The starting design is an antibody Fv modelled against a stress responsive alpha-beta barrel domain-containing protein from Flavobacteriaceae. All structures and binding outcomes here come from computation, not measurement.

Target: MMLHTVVFKLKYEKESPKESQFFNEVSKLSLIPGVLNFKIFRQTSNKNDFDYCLSMKFETIKEYENYNNNPIHVHFVETYWVNYVEKFLELDYESY

Starting design: VH: DVQLQESGPSLVKPSQTLSLTCSVTGDSIDNDGWSWIRKFPGNRLEYMGYVFQGRLTYYNPSLKSRISITRDTSKNQYYLDLNSVTTEDTATYYCANVKLKYWGQGTLVTVSA VL: DIVLTQSPATLSVTPGNSVSLSCRASQSIDDFLHWYQQKSHESPRLLIKAADERASGIPSRFSGSGSGTDFTLSINSVETEDFGMYFCQQGYTLPPTFGGGTKLEIK

Numbering runs sequentially along each chain. Heavy-chain CDR-H2 lies along the target helix bearing Phe23, Asn24 and Ser27 and reaches strand residue Ile40, while CDR-H3 meets target Ser30, Leu31 and Val35. The light chain touches target Lys28, Leu31, Pro33, Asn70 and Pro71.

## Variant 1

What does heavy-chain Phe52→Val do in CDR-H2?

Result: Computed binding goes down. Phenylalanine packs against target Ser27, Ser30, Phe38 and Ile40, whereas valine yields no reliable placement. It is probably too short to bridge helix and strand.

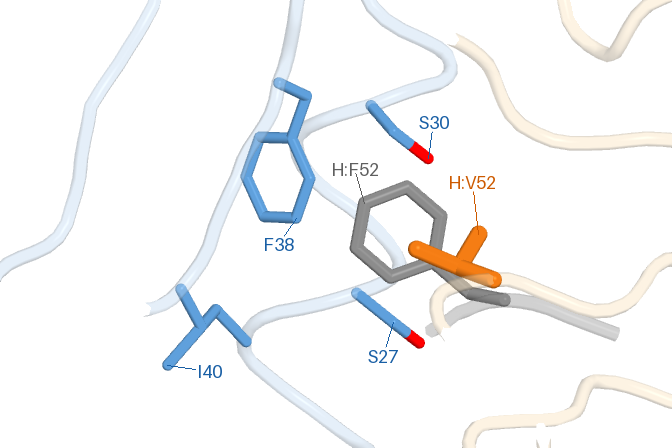
Heavy-chain Phe52→Val, with the old side chain gray, the new one orange, and target Ser27, Ser30, Phe38 and Ile40 blue. Each close-up shows one of several predicted models, with close polar atoms joined by dashes; a bond that most other predictions lack is treated as absent in the text.

## Variant 2

How does heavy-chain Leu56→Trp + light-chain Gly91→Gln fare?

Result: A predicted gain makes this the running best. Leucine covers target Phe23, Asn24 and Ser27; the broader tryptophan covers Ser20, Phe23 and Asn24. In CDR-L3, glycine only grazes target Asn70 and Ile72, while glutamine hydrogen-bonds to the Leu31 backbone. Either mutation could be responsible, and both carry forward.

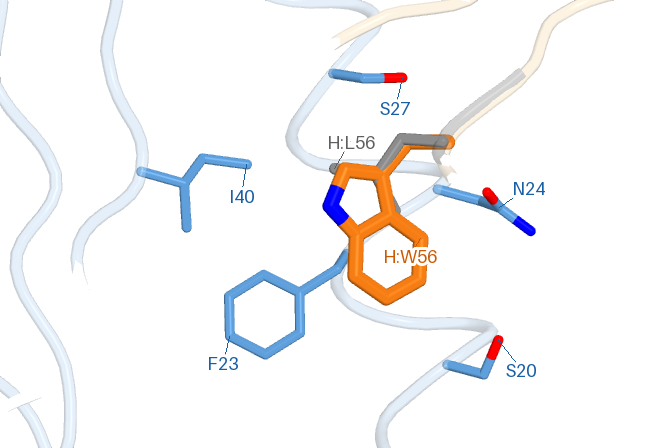
Heavy-chain Leu56→Trp with target Ser20, Phe23, Asn24, Ser27 and Ile40.

## Variant 3

What about another aromatic, heavy-chain Trp56→Tyr?

Result: The prediction is a loss. Tyrosine keeps target Phe23 and Asn24 but trades Ser20 for Ile40, suggesting that the larger indole ring suits this helix better.

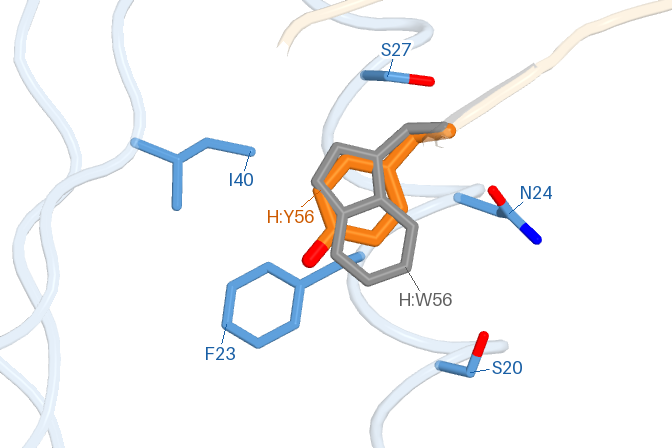
Heavy-chain Trp56→Tyr with target Ser20, Phe23, Asn24, Ser27 and Ile40.

## Variant 4

What follows from heavy-chain Asp30→Glu + light-chain Leu94→Glu?

Result: Computed binding falls sharply, and the complex cannot be modelled with confidence. The aspartate only brushes target Lys39, but the leucine packs against Lys28, Leu31 and Ile72. Putting a charge on that largely nonpolar patch may be the cost, though neither mutation is tested alone.

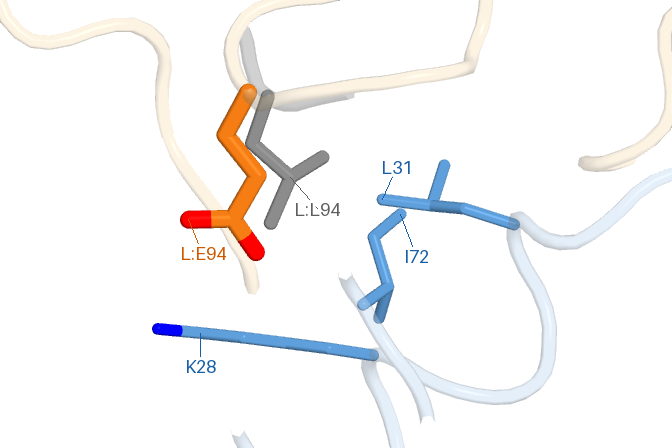
Light-chain Leu94→Glu with target Lys28, Leu31 and Ile72.

## Variant 5

How does heavy-chain Asn31→Tyr + Phe52→Asp compare?

Result: It brings a large predicted loss and an uncertain pose. In the running best, asparagine hydrogen-bonds to target Lys39, and phenylalanine rests against Phe38 and Ile40. Aspartate seems ill suited to those hydrophobic neighbours, but the tyrosine may contribute too.

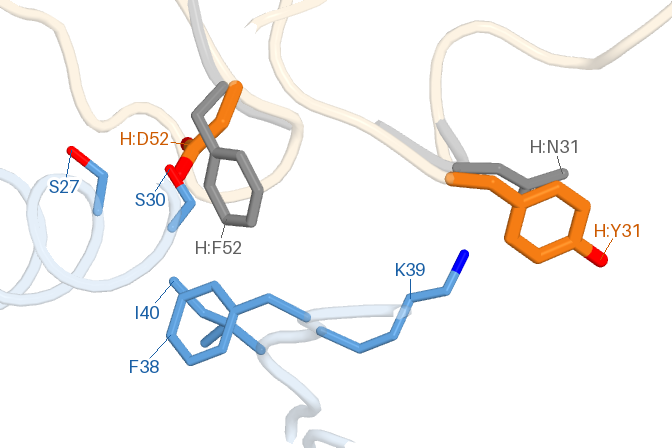
Heavy-chain Asn31→Tyr + Phe52→Asp laid onto the earlier pose, with target Ser27, Ser30, Phe38, Lys39 and Ile40.

## Variant 6

What happens with heavy-chain Trp56→Leu + light-chain Gln91→Ser?

Result: Computed binding drops steeply, leaving no dependable pose. Both side chains shrink, which plausibly sacrifices tryptophan's reach to target Ser20 and glutamine's hydrogen bond to the Leu31 backbone.

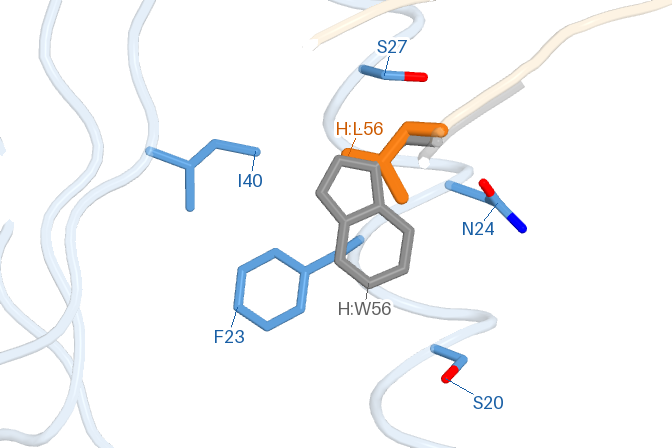
Heavy-chain Trp56→Leu with target Ser20, Phe23, Asn24, Ser27 and Ile40.

## Variant 7

What is the effect of heavy-chain Trp56→Tyr + Thr57→Lys?

Result: The predicted loss is large, with no trustworthy placement. Tyrosine alone costs less, so lysine probably adds to the damage. Threonine bonds to target Asn24 through its backbone, which lysine also has, so the contacts do not explain why.

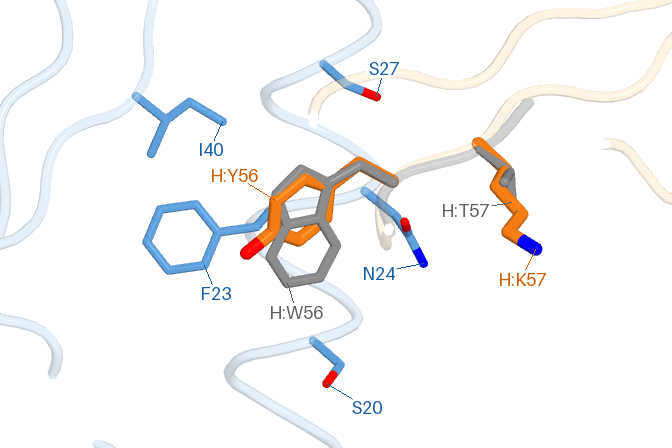
Heavy-chain Trp56→Tyr + Thr57→Lys with target Ser20, Phe23, Asn24, Ser27 and Ile40.

## Variant 8

Where does heavy-chain Phe52→Leu + Trp56→Ser lead?

Result: Computed binding goes far down, and the pose is unresolved. The two original rings together cover the target helix from Ser20 to Ser30, and the smaller replacements likely leave too little packing surface.

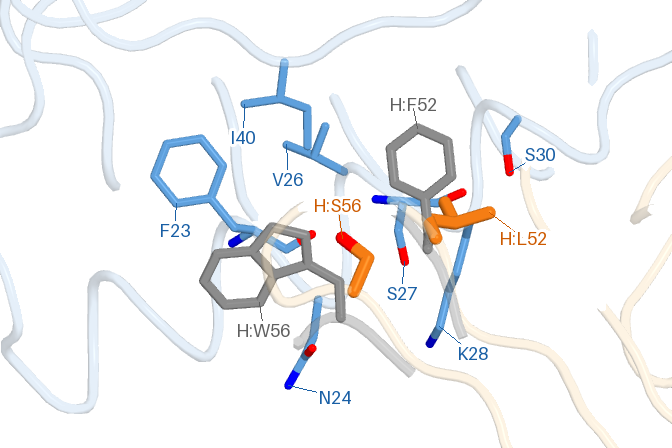
Heavy-chain Phe52→Leu + Trp56→Ser laid onto the earlier pose, with target Phe23, Asn24, Ser27, Lys28, Ser30 and Ile40.

## Variant 9

What comes of heavy-chain Gln53→Glu + Trp56→Leu?

Result: A large predicted loss follows, again without a credible pose. Glutamine packs against target Ile40 and hydrogen-bonds to its backbone. Glutamate has a similar shape but cannot donate a side-chain hydrogen bond, which may compound the removal of tryptophan.

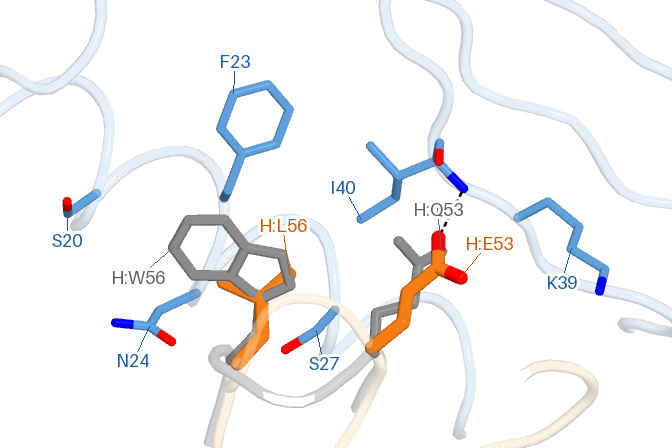
Heavy-chain Gln53→Glu + Trp56→Leu with target Ser20, Phe23, Asn24, Lys39 and Ile40.

## Variant 10

How does light-chain Phe32→Tyr + Tyr92→Trp fare?

Result: Computed binding goes up, and both mutations join the running best. In CDR-L1, tyrosine keeps phenylalanine's packing against target Pro33 and Asn66 and adds a hydrogen bond to Asn66. In CDR-L3, tryptophan preserves the contacts with target Asn70 and Pro71. Heavy-chain Asn31 loses its side-chain bond to target Lys39. The new hydroxyl is a plausible source of the gain, but it is not isolated.

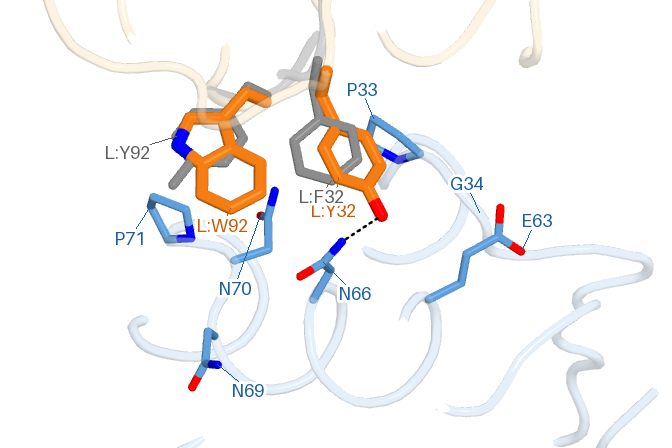
Light-chain Phe32→Tyr + Tyr92→Trp with target Pro33, Glu63, Asn66, Asn70 and Pro71.

## Variant 11

What does light-chain Asp30→Asn do in CDR-L1?

Result: This large predicted gain becomes the running best. Aspartate scarcely meets target Asn66, whereas asparagine hydrogen-bonds to it. Light-chain Trp92 now also packs against that residue, and heavy-chain Arg55 forms a salt bridge with target Glu15. A neutral amide, able to donate as well as accept hydrogen bonds, probably suits Asn66 better than a carboxylate.

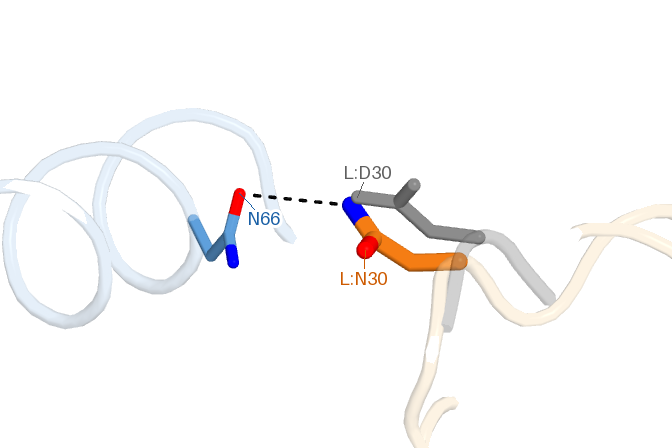
Light-chain Asp30→Asn with target Asn66.

## Variant 12

What about light-chain Tyr32→Asp?

Result: Computed binding declines. Aspartate still touches target Pro33, but tyrosine's packing and hydrogen bond with Asn66 vanish, as does light-chain Trp92's contact there. New packing by light-chain His34 and Leu94 apparently cannot compensate.

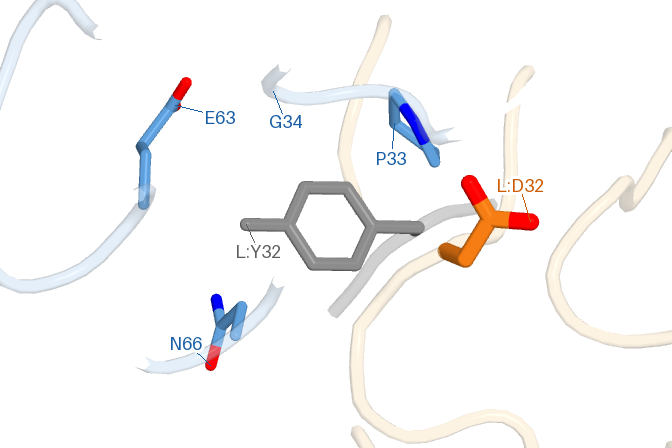
Light-chain Tyr32→Asp with target Pro33, Gly34, Glu63 and Asn66.

## Variant 13

How does heavy-chain Gln53→Arg compare?

Result: The predicted loss is large. Glutamine's packing and backbone bond with target Ile40 give way to glancing contact with Lys39 and Ile40. Heavy-chain Trp56 shifts from target Ser20 and Ser27 toward Ile40, and the salt bridge to target Glu15 breaks. A long, positive side chain seems to fit poorly here and unsettle the loop.

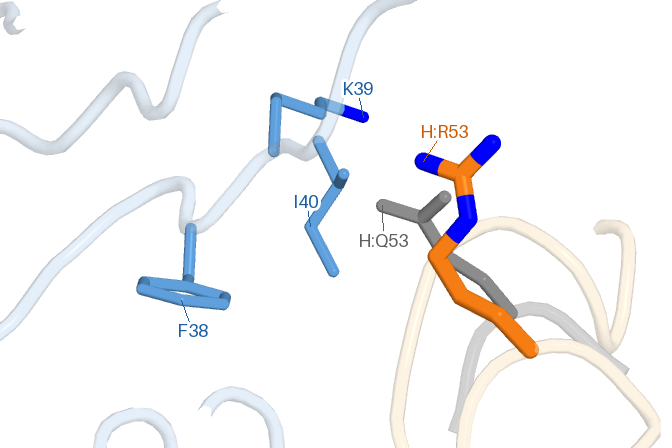
Heavy-chain Gln53→Arg with target Phe38, Lys39 and Ile40.

## Variant 14

What does heavy-chain Trp56→Leu do on its own?

Result: Computed binding goes down. Leucine keeps target Phe23, Asn24 and Ser27 but misses Ser20. The heavy chain also loses its backbone bond to target Lys39 and its salt bridge to Glu15. As with tyrosine, the smaller side chain appears to cover too little of the helix.

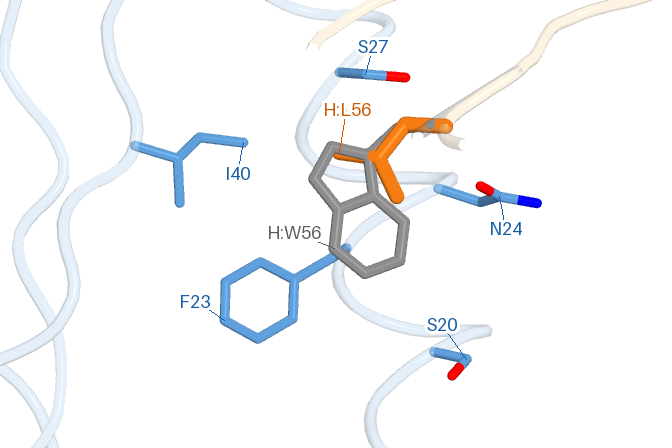
Heavy-chain Trp56→Leu with target Ser20, Phe23, Asn24, Ser27 and Ile40.

## Variant 15

What happens with heavy-chain Phe52→Leu + Lys99→Tyr?

Result: A steep predicted loss follows. Leucine retains target Ser27 and Phe38 but gives up Ser30 and Ile40. In CDR-H3, lysine's hydrogen bonds to the target Ile32 and Val35 backbones are replaced by tyrosine's packing against Leu36 and bond to the Asn37 backbone. Either change could be costly, despite a new salt bridge from light-chain Lys49 to target Glu59.

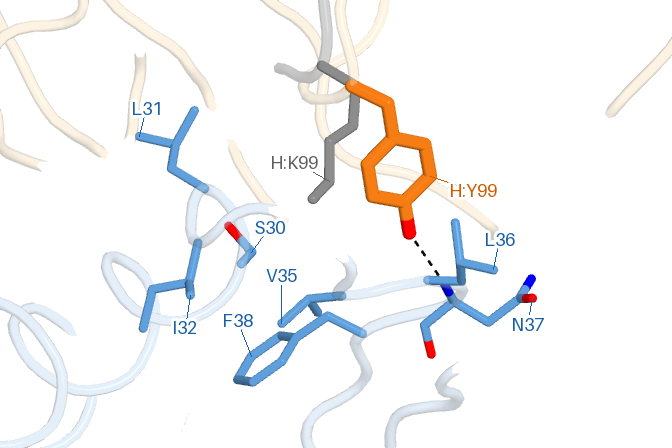
Heavy-chain Lys99→Tyr with target Ile32, Val35, Leu36 and Asn37.

## Variant 16

What is the effect of light-chain Tyr32→Phe + Trp92→Tyr?

Result: Computed binding falls a long way. Phenylalanine moves from target Pro33 and Asn66 to Asn70, and tyrosine keeps only Pro71, losing Asn66 and Asn70. Light-chain Asn30 loses its bond to target Asn66, and light-chain Asp31 its salt bridge to target Lys62. The Tyr32 and Trp92 pair seems to support this whole network.

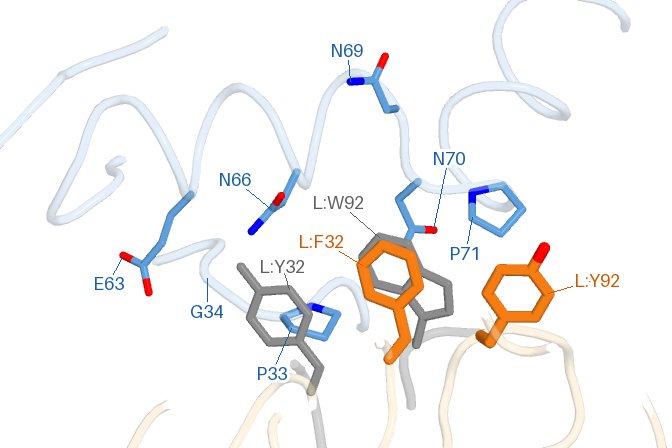
Light-chain Tyr32→Phe + Trp92→Tyr with target Pro33, Asn66, Asn70 and Pro71.

## What the target wants

Variant 11 is the overall best, with a confidently modelled interface and a large predicted gain over the start. It carries heavy-chain Leu56→Trp and light-chain Asp30→Asn + Phe32→Tyr + Gly91→Gln + Tyr92→Trp.

Final design: VH: DVQLQESGPSLVKPSQTLSLTCSVTGDSIDNDGWSWIRKFPGNRLEYMGYVFQGRWTYYNPSLKSRISITRDTSKNQYYLDLNSVTTEDTATYYCANVKLKYWGQGTLVTVSA VL: DIVLTQSPATLSVTPGNSVSLSCRASQSINDYLHWYQQKSHESPRLLIKAADERASGIPSRFSGSGSGTDFTLSINSVETEDFGMYFCQQQWTLPPTFGGGTKLEIK

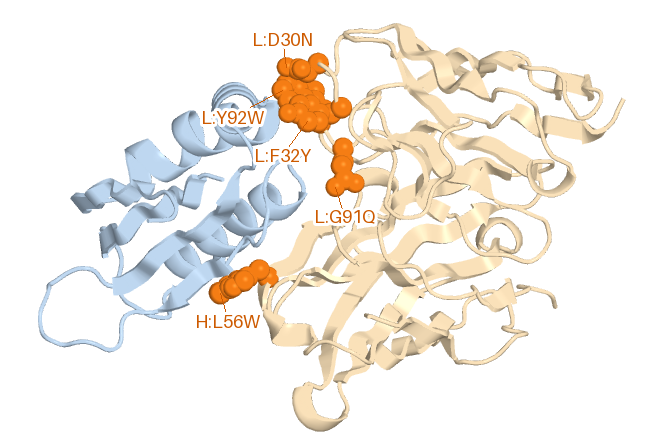
The final complex, with the target pale blue, the binder pale orange, and side chains that differ from the start as orange spheres.

On the heavy chain, the predictions favor large aromatics: Trp56 along the target helix from Ser20 to Ser27, and Phe52 against target Phe38 and Ile40. They also favor neutral Gln53 bonding to the target Ile40 backbone. Heavy-chain Lys99 and light-chain Gln91 bond to the target backbone between Leu31 and Val35, and light-chain Leu94 packs against target Lys28 and Ile72, though these three are only varied in combinations.

Around target Asn66, the predictions favor neutral hydrogen-bonding partners, light-chain Asn30 and Tyr32, with light-chain Trp92 extending across to target Pro71. They disfavor smaller side chains at heavy-chain 52 and 56, arginine at heavy-chain 53, and aspartate at light-chain 30 or 32.